User: The target is outer membrane porin F from Kordia, and the chain may be only one domain of it.
Target sequence: MKKLNFILILSCFFFVGKVFSQDHSEKIDALAEQLKFKSSISLELKKESVDVLDTIANILKTTSYTYNIESHSGMRGKSSDNLIKTQKRAIIIKKALVKRGINPSRLNTVGFGETSPKTSMPNTRGRSWNERIELIKKE
Starting binder, an 82-residue minibinder: MAEWRKIGKIVEIEADTRMFVAQDINNPDYLLLVVQIKDDGNLYVNAYPIDKDGKVLGPPKEQFELPASKDKPEDVIKKLNE

Co-folded model of the target and the binder:
């Protein structure tokens, strides 16, 4: 008796248990505001940002959206230096999320330098608020 | 009508990120192009308006992707001129 068994394994290797879930934009916005670098010129994250990045990464794992990591600065210094600084900071945030298991193809980085201020206040408090990271959902 | 050409040299700011300047040959306008090599090899490009002295004048005017097969500065310029 000849046995030629072609076992066609329909493996749904990928269980798509997609729930139409919220994108959690409000939570991500609040968490991203807590991401801080050690100083206005530093490329090192404050220690407190570690737990924040863990929480962001866990939220990102529940969806498949793509995000822009947008970095902004105050107006002190040359605008070209601020653009480079913010681009490097955005890359640092991307690398930190990738280290936490986020697919890098989901994350774009954009440095804005000083060109998109959140507030026009011309004092130290206003400049501190403009030093920020944002995670913007993309379509 | 804008017609962009690369001027100056390419500056590497990270292993996966380069910058160069484009000048409009028809107008006194400049773009700073920040080109990132993504993990799939494709490029993500942001074009920032700058003045002749290199001051960044605003957020990106243009953002686009290029496939890995079009990874040269000339390909970025060609895309801008489309």
């Amino acid at each position: 008796m000849k046995k030629l068994n072609f076992i066609l394994i329909l493996s749904c290797f990928f269980f798509v248990g997609k729930v139409f879930s919220q994108d959690h934009s409000e939570k991500i916005d609040a968490l991203a505001e807590q991401l801080k670098f050690k100083s206005s010129i530093s490329l090192e994250l404050k220690k407190e940002s570690v737990d924040v990045l863990d929480t962001i990464a866990n939220i990102l794992k529940t969806t498949s959206y793509t995000y822009n990591i947008e970095s902004h600065s105050g107006m002190r210094g040359k605008s070209s230096d601020n653009l480079i600084k913010t681009q490097k900071r955005a890359i640092i945030i991307k690398k930190a999320l990738v280290k936490r298991g986020i697919n890098p193809s989901r994350l774009n980085t954009v440095g804005f330098g000083e060109t998109s201020p959140k507030t026009s206040m011309p004092n130290t408090r206003g400049r501190s608020w403009n030093e920020r990271i944002e995670l913007i959902k993309k379509e | 009508m804008a017609e962009w050409r690369k001027i100056g040299k390419i500056v590497e700011i990270e292993a996966d990120t380069r910058m160069f300047v484009a000048q409009d040959i028809n107008n006194p306008d400049y773009l700073l192009l920040v080109v990132q090599i993504k993990d799939d090899g494709n490029l993500y490009v942001n074009a920032y308006p700058i003045d002749k002295d290199g001051k960044v004048l605003g957020p990106p005017k243009e953002q686009f992707e290029l496939p890995a097969s079009k990874d040269k500065p000339e390909d970025v310029i060609k895309k801008l001129n489309e």

Expert: The structures and the outcomes are both computed, so each result below is a predicted change in binding that nobody has measured.

User: Take Q36E first. Q36 sits on the binder's strand 4. What does the added charge do?

Expert: It is expected to make no real difference, so the starting design remains the best design so far. Q36 hydrogen-bonds to target Q87 and T109, including T109's backbone. E36 keeps the T109 bonds, loses the one to Q87 and gains a salt bridge with target K94. Probably the new charge pairing roughly pays for the lost hydrogen bond.

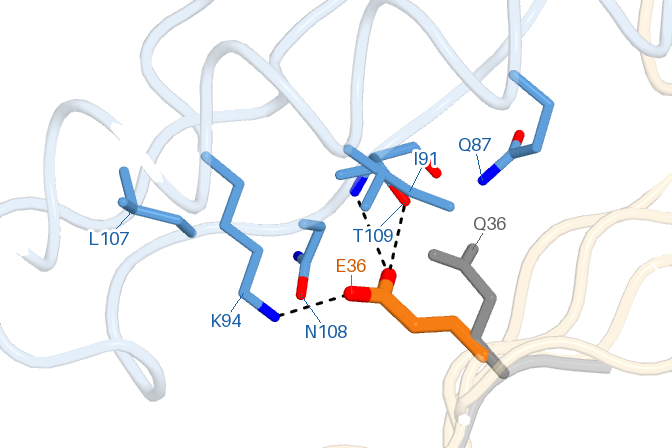
Q36E on the binder, with the old side chain in gray, the new one in orange and target residues including Q87, K94 and T109 in blue. Only one of the repeated predictions is pictured each time, with dashes for its possible hydrogen bonds; the text counts only contacts that most of the models share.

User: Next is E14P, on strand 2 of the binder. How does proline do there?

Expert: This substitution is expected to hurt badly, and it is dropped. E14 lies against target K88 and I91. With P14 the model settles on no dependable pose, so there are no new contacts to compare. A likely reason is that proline removes the negative charge beside a lysine.

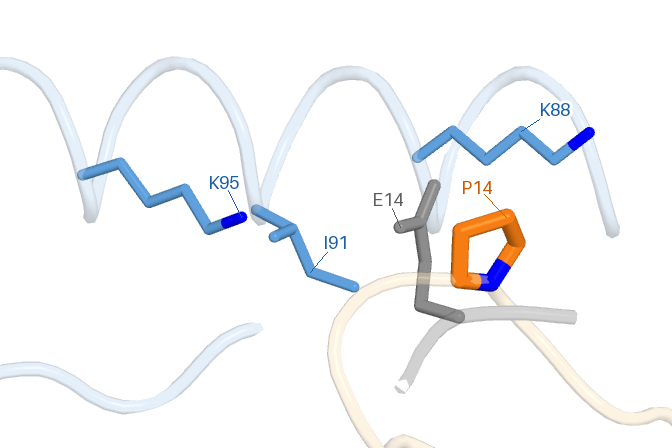
E14P on the binder, near target K88, I91 and K95.

User: What about Y44W, on strand 5, which swaps one aromatic side chain for a larger one?

Expert: Y44W is expected to hurt, so Y44 stays. The contacts alone don't show why: W44 still touches target N108, as Y44 does, and adds a hydrogen bond to the backbone of T109, while binder Y48 gains contact with G111. The bulkier ring may simply fit less well.

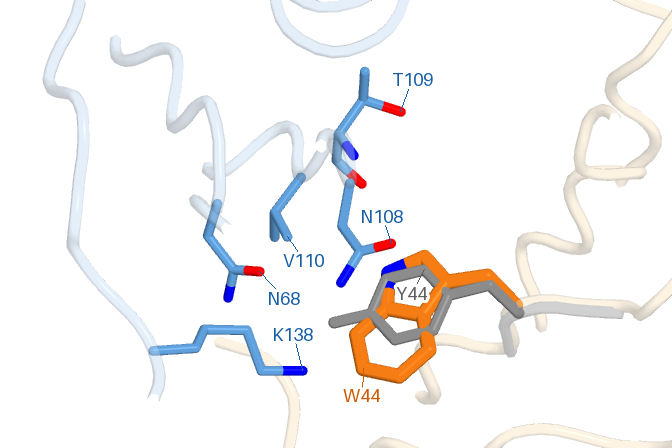
Y44W on the binder, near target N108, T109 and V110.

User: And Y44N at the same position, which is smaller and polar?

Expert: A large loss is expected, and the best design so far is unchanged. The contact between Y44 and target N108 can't be traced into the variant, because its predicted pose isn't reliable. Asparagine has no aromatic ring, and losing that broad surface is the probable problem.

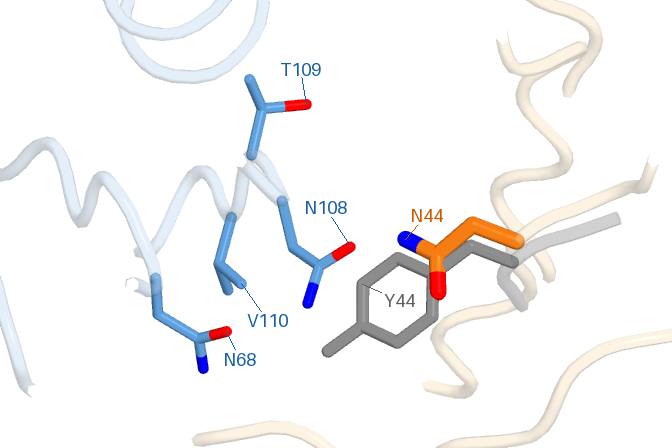
Y44N on the binder, near target N68, N108, T109 and V110.

User: Now I13E, back on strand 2. Can a charged residue replace that isoleucine?

Expert: The prediction says no: I13E is expected to hurt a great deal, and I13 is kept. I13 rests against target Q87, whereas the variant yields no trustworthy placement for E13. The inference is that this spot favors a nonpolar side chain over a charged one.

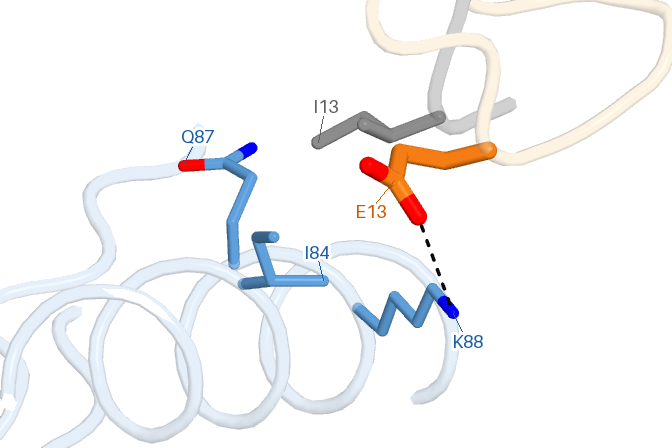
I13E on the binder, near target I84, Q87 and K88.

User: G58R puts a long, positive side chain in a binder loop. What happens?

Expert: It is expected to hurt, so G58 remains. The contacts don't explain this. R58 makes only marginal contact with target T115, just as G58 does. Elsewhere, binder L32 reaches L83, Y48 reaches G111 and K55 reaches S79, while V56 loses S79.

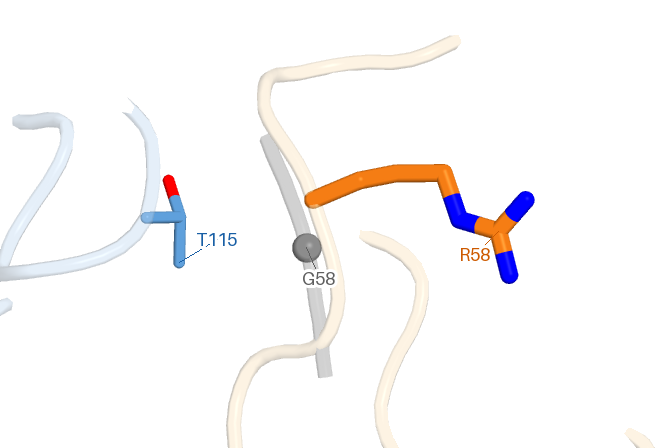
G58R on the binder, near target T115.

User: M19D changes a nonpolar residue on strand 3 to an acid. How does it fare?

Expert: M19D is expected to hurt severely and isn't carried forward. M19 sits against target I84, and no confident position is predicted for D19. A small, charged side chain is probably a poor partner for the nonpolar surface of I84.

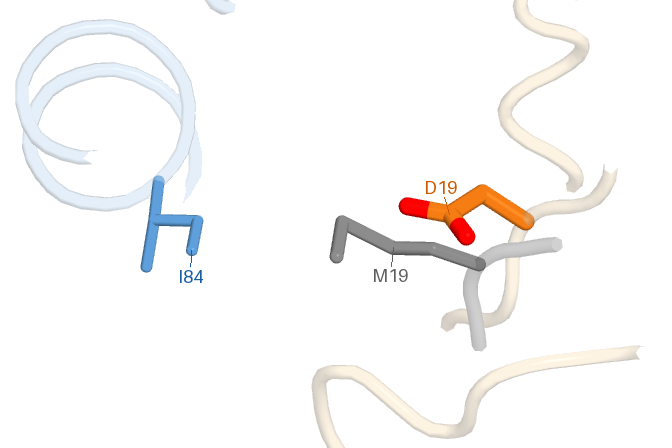
M19D on the binder, near target I84.

User: V34I is a much gentler change, on strand 4. Does it matter?

Expert: Yes, it is expected to help a lot, and the V34I variant becomes the best design so far. V34 touches target Q87; I34 keeps that contact and adds L83. Isoleucine is slightly larger than valine and just as nonpolar, which plausibly lets it cover more of the target.

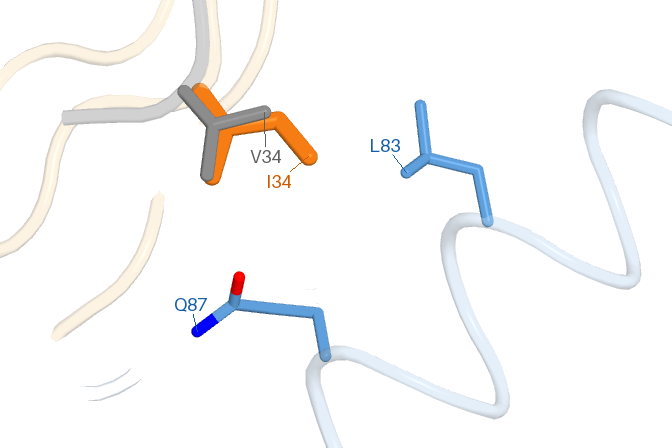
V34I on the binder, near target L83 and Q87.

User: With I34 in place, try Y44E. Is an acid tolerated at 44?

Expert: No, it is expected to hurt badly, and Y44 stays. In the best design so far Y44 lies against target V110. The model gives no dependable pose for E44. Glutamate lacks the ring and brings a charge to a nonpolar neighbor, which would fit the poor result.

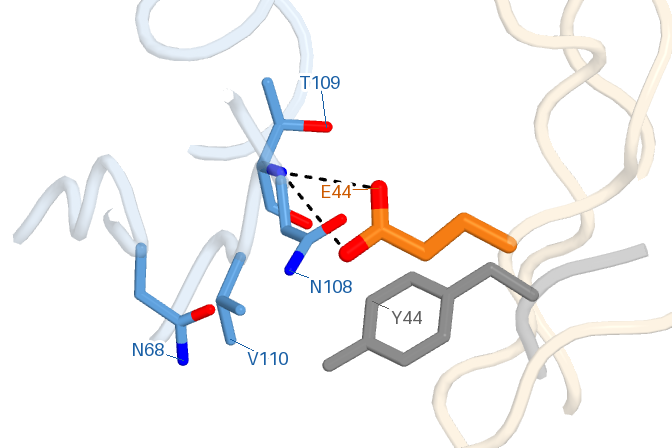
Y44E on the binder, near target N68, N108, T109 and V110.

User: P60Y replaces a loop proline with an aromatic residue. What changes?

Expert: P60Y is expected to help, and it joins V34I in the best design so far. P60 touches target F112; Y60 keeps F112 and also covers V110. Binder V56 picks up S80 as well. The larger aromatic side chain probably offers more surface to these two nonpolar residues.

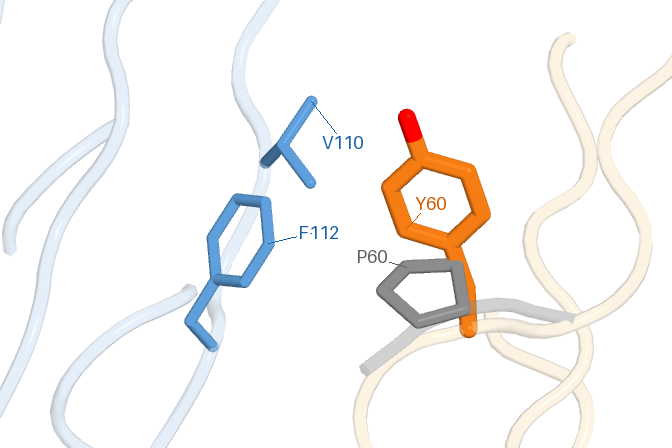
P60Y on the binder, near target V110 and F112.

User: Now a pair on neighboring strands: E14D + Q36P. What do they do together?

Expert: Together they are expected to help, and both are carried forward. D14 forms a salt bridge with target K88, where E14 only lies against K88 and I91. P36 has no lasting target contact, so Q36's bonds to Q87 and T109 are gone. The binder also shifts on the target: T17 and I37 now reach I84, and V35's backbone bonds to Q87, while I34 loses L83 and Q87 and D39 loses P104. The shorter acid may pair better with K88, but nothing here separates the two substitutions, so neither earns the credit alone.

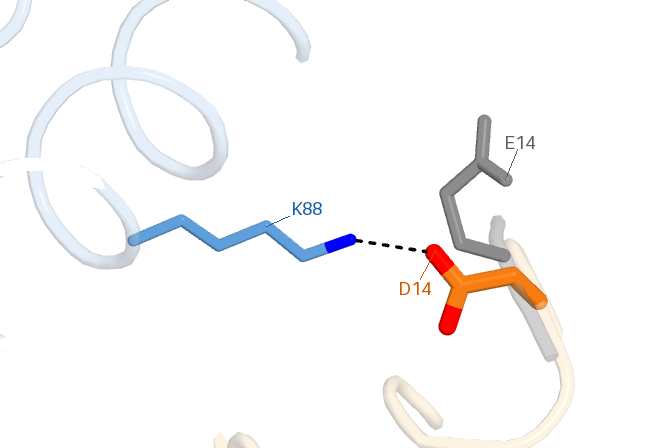
E14D on the binder near target K88, with the old binder laid onto the new pose.

User: Y44F removes just the hydroxyl. Is it needed?

Expert: Apparently not: no real change is expected, and Y44 is kept. In the shifted pose Y44 lies against target I91 and K94, and F44 does the same. The variant also shows a backbone hydrogen bond from residue 44 to Q87, and V56 touches L83. The ring, rather than the hydroxyl, seems to be what counts.

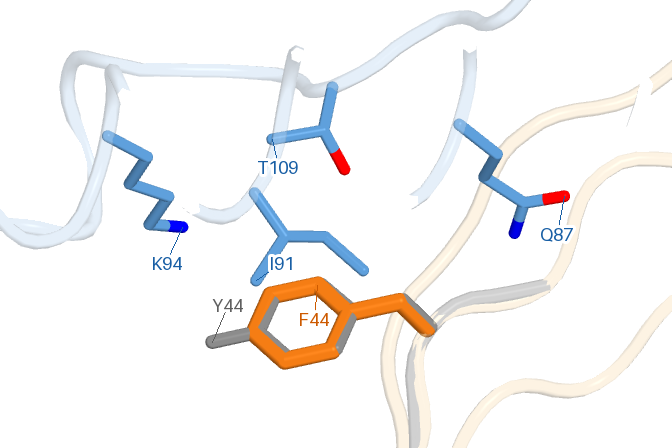
Y44F on the binder, near target Q87, I91, K94 and T109.

User: What about D39T + Y60F, one substitution on strand 4 and one in the loop?

Expert: The pair is expected to hurt, so D39 and Y60 both stay. D39 has a salt bridge with target K95 and touches I91; T39 is left with a hydrogen bond to K95. Y60 hydrogen-bonds to N68 and covers V110 and F112; F60 keeps only the last two. Binder D40 gains contact with K95. Losing a charge pairing and a hydrogen bond is a reasonable explanation, though the two losses can't be weighed separately.

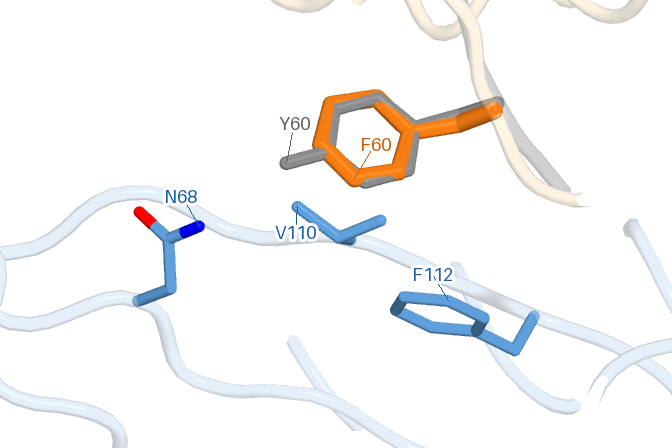
Y60F on the binder, from the D39T + Y60F variant, near target N68, V110 and F112.

User: And L33R + N46S, on strands 4 and 5?

Expert: This pair is expected to hurt badly and is dropped. L33 has only a slight contact with target L83, and R33 has no steady one. N46 touches Q87 and hydrogen-bonds to the backbone of T109 and G111; S46 keeps only a faint contact with Q87. V35's backbone bond to Q87 and Q63's contact with V110 go too. The shorter serine may be unable to replace asparagine's bonds, but the arginine could be equally to blame.

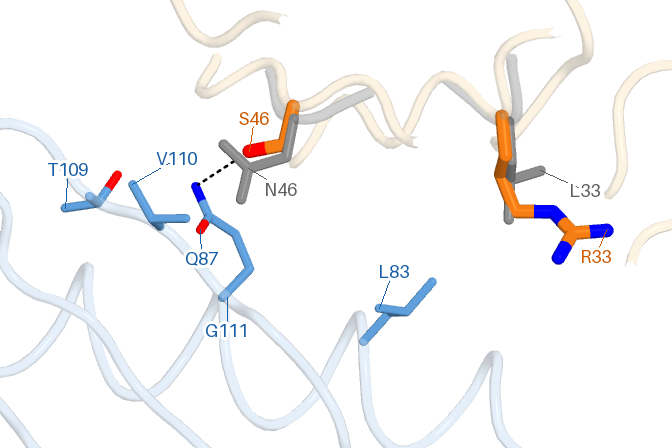
L33R + N46S on the binder, near target L83, Q87, T109, V110 and G111.

User: M19R returns to strand 3, this time with a positive charge. Does the sign matter?

Expert: It doesn't appear to: M19R is also expected to hurt severely, and M19 stays. In the best design so far M19 rests against target S80, and R19 has no reliable predicted pose. Since an acid and a base both do badly here, the likelier problem is replacing a nonpolar side chain with a charged one.

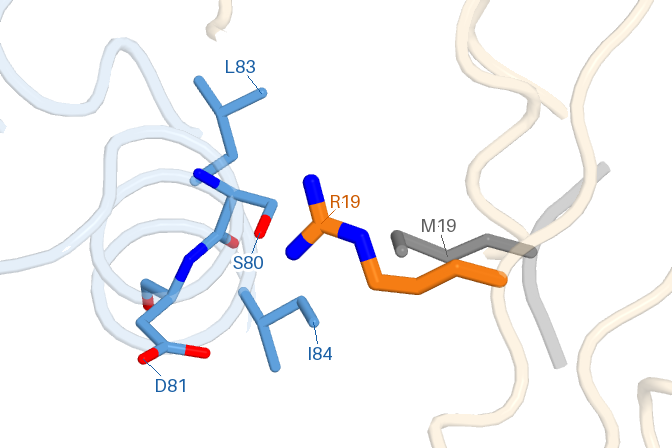
M19R on the binder, laid onto the earlier design's pose, near target S80, D81, L83 and I84.

User: D40E lengthens an acid in the loop after strand 4. What is the effect?

Expert: It is expected to be neutral, so D40 is retained. D40 forms a salt bridge with target K95, and E40 forms the same one. The charge probably matters more than the length of the side chain carrying it.

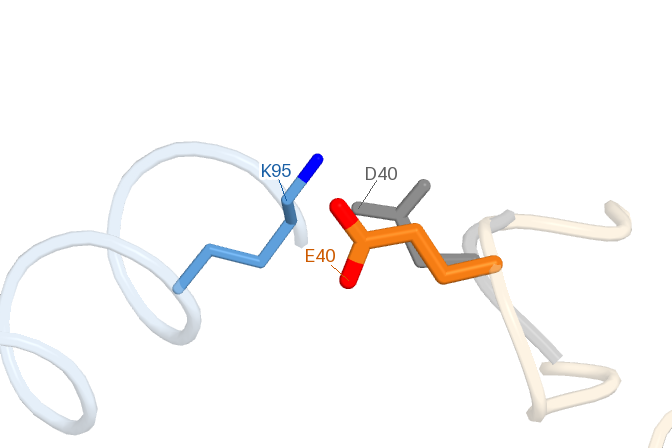
D40E on the binder, near target K95.

User: Which design is the overall best, and what does this target want from a binder?

Expert: The best carries E14D, V34I, Q36P and P60Y, and is expected to bind far better than the starting design.
Final sequence: MAEWRKIGKIVEIDADTRMFVAQDINNPDYLLLIVPIKDDGNLYVNAYPIDKDGKVLGPYKEQFELPASKDKPEDVIKKLNE

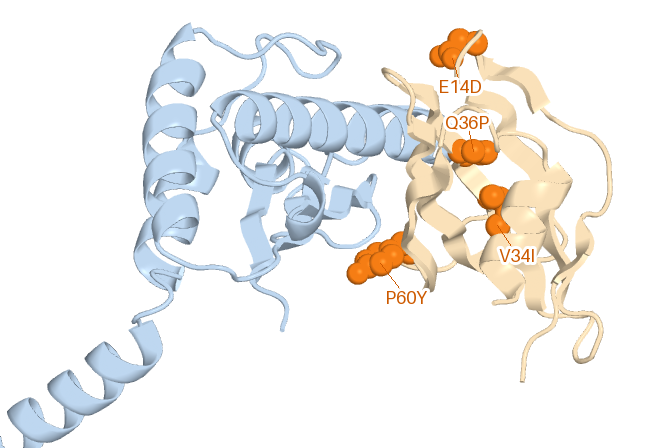
The whole final complex, with the target in pale blue, the binder in pale orange and the substituted side chains as orange spheres.

The predictions favor acids facing the target's lysines. In the final model D14 pairs with K88, D39 and D40 with K95, and E65 with K94. At 40, aspartate and glutamate do equally well; at 14, proline does badly, and aspartate is favored only in company with Q36P.

Around target I84 and I91, they favor nonpolar side chains. I13 and I37 touch I84, and charge is strongly disfavored at 13 and 19. Isoleucine beats valine at 34, although its direct contacts disappear once the pose shifts.

Position 44 wants a ring of tyrosine's or phenylalanine's size: tryptophan is worse, and asparagine and glutamate are far worse. Near target V110 and F112, an aromatic residue at 60 is favored over proline. Tyrosine's extra bond to N68 looks useful, but phenylalanine was tested there only alongside D39T.

Keeping N46, with its bonds to the backbone of T109 and G111, is sensible, though its replacement was tried only together with L33R. Position 36 is more forgiving: glutamate is neutral, and proline is acceptable at least alongside E14D. Arginine at 58 is best avoided, for reasons the contacts don't reveal.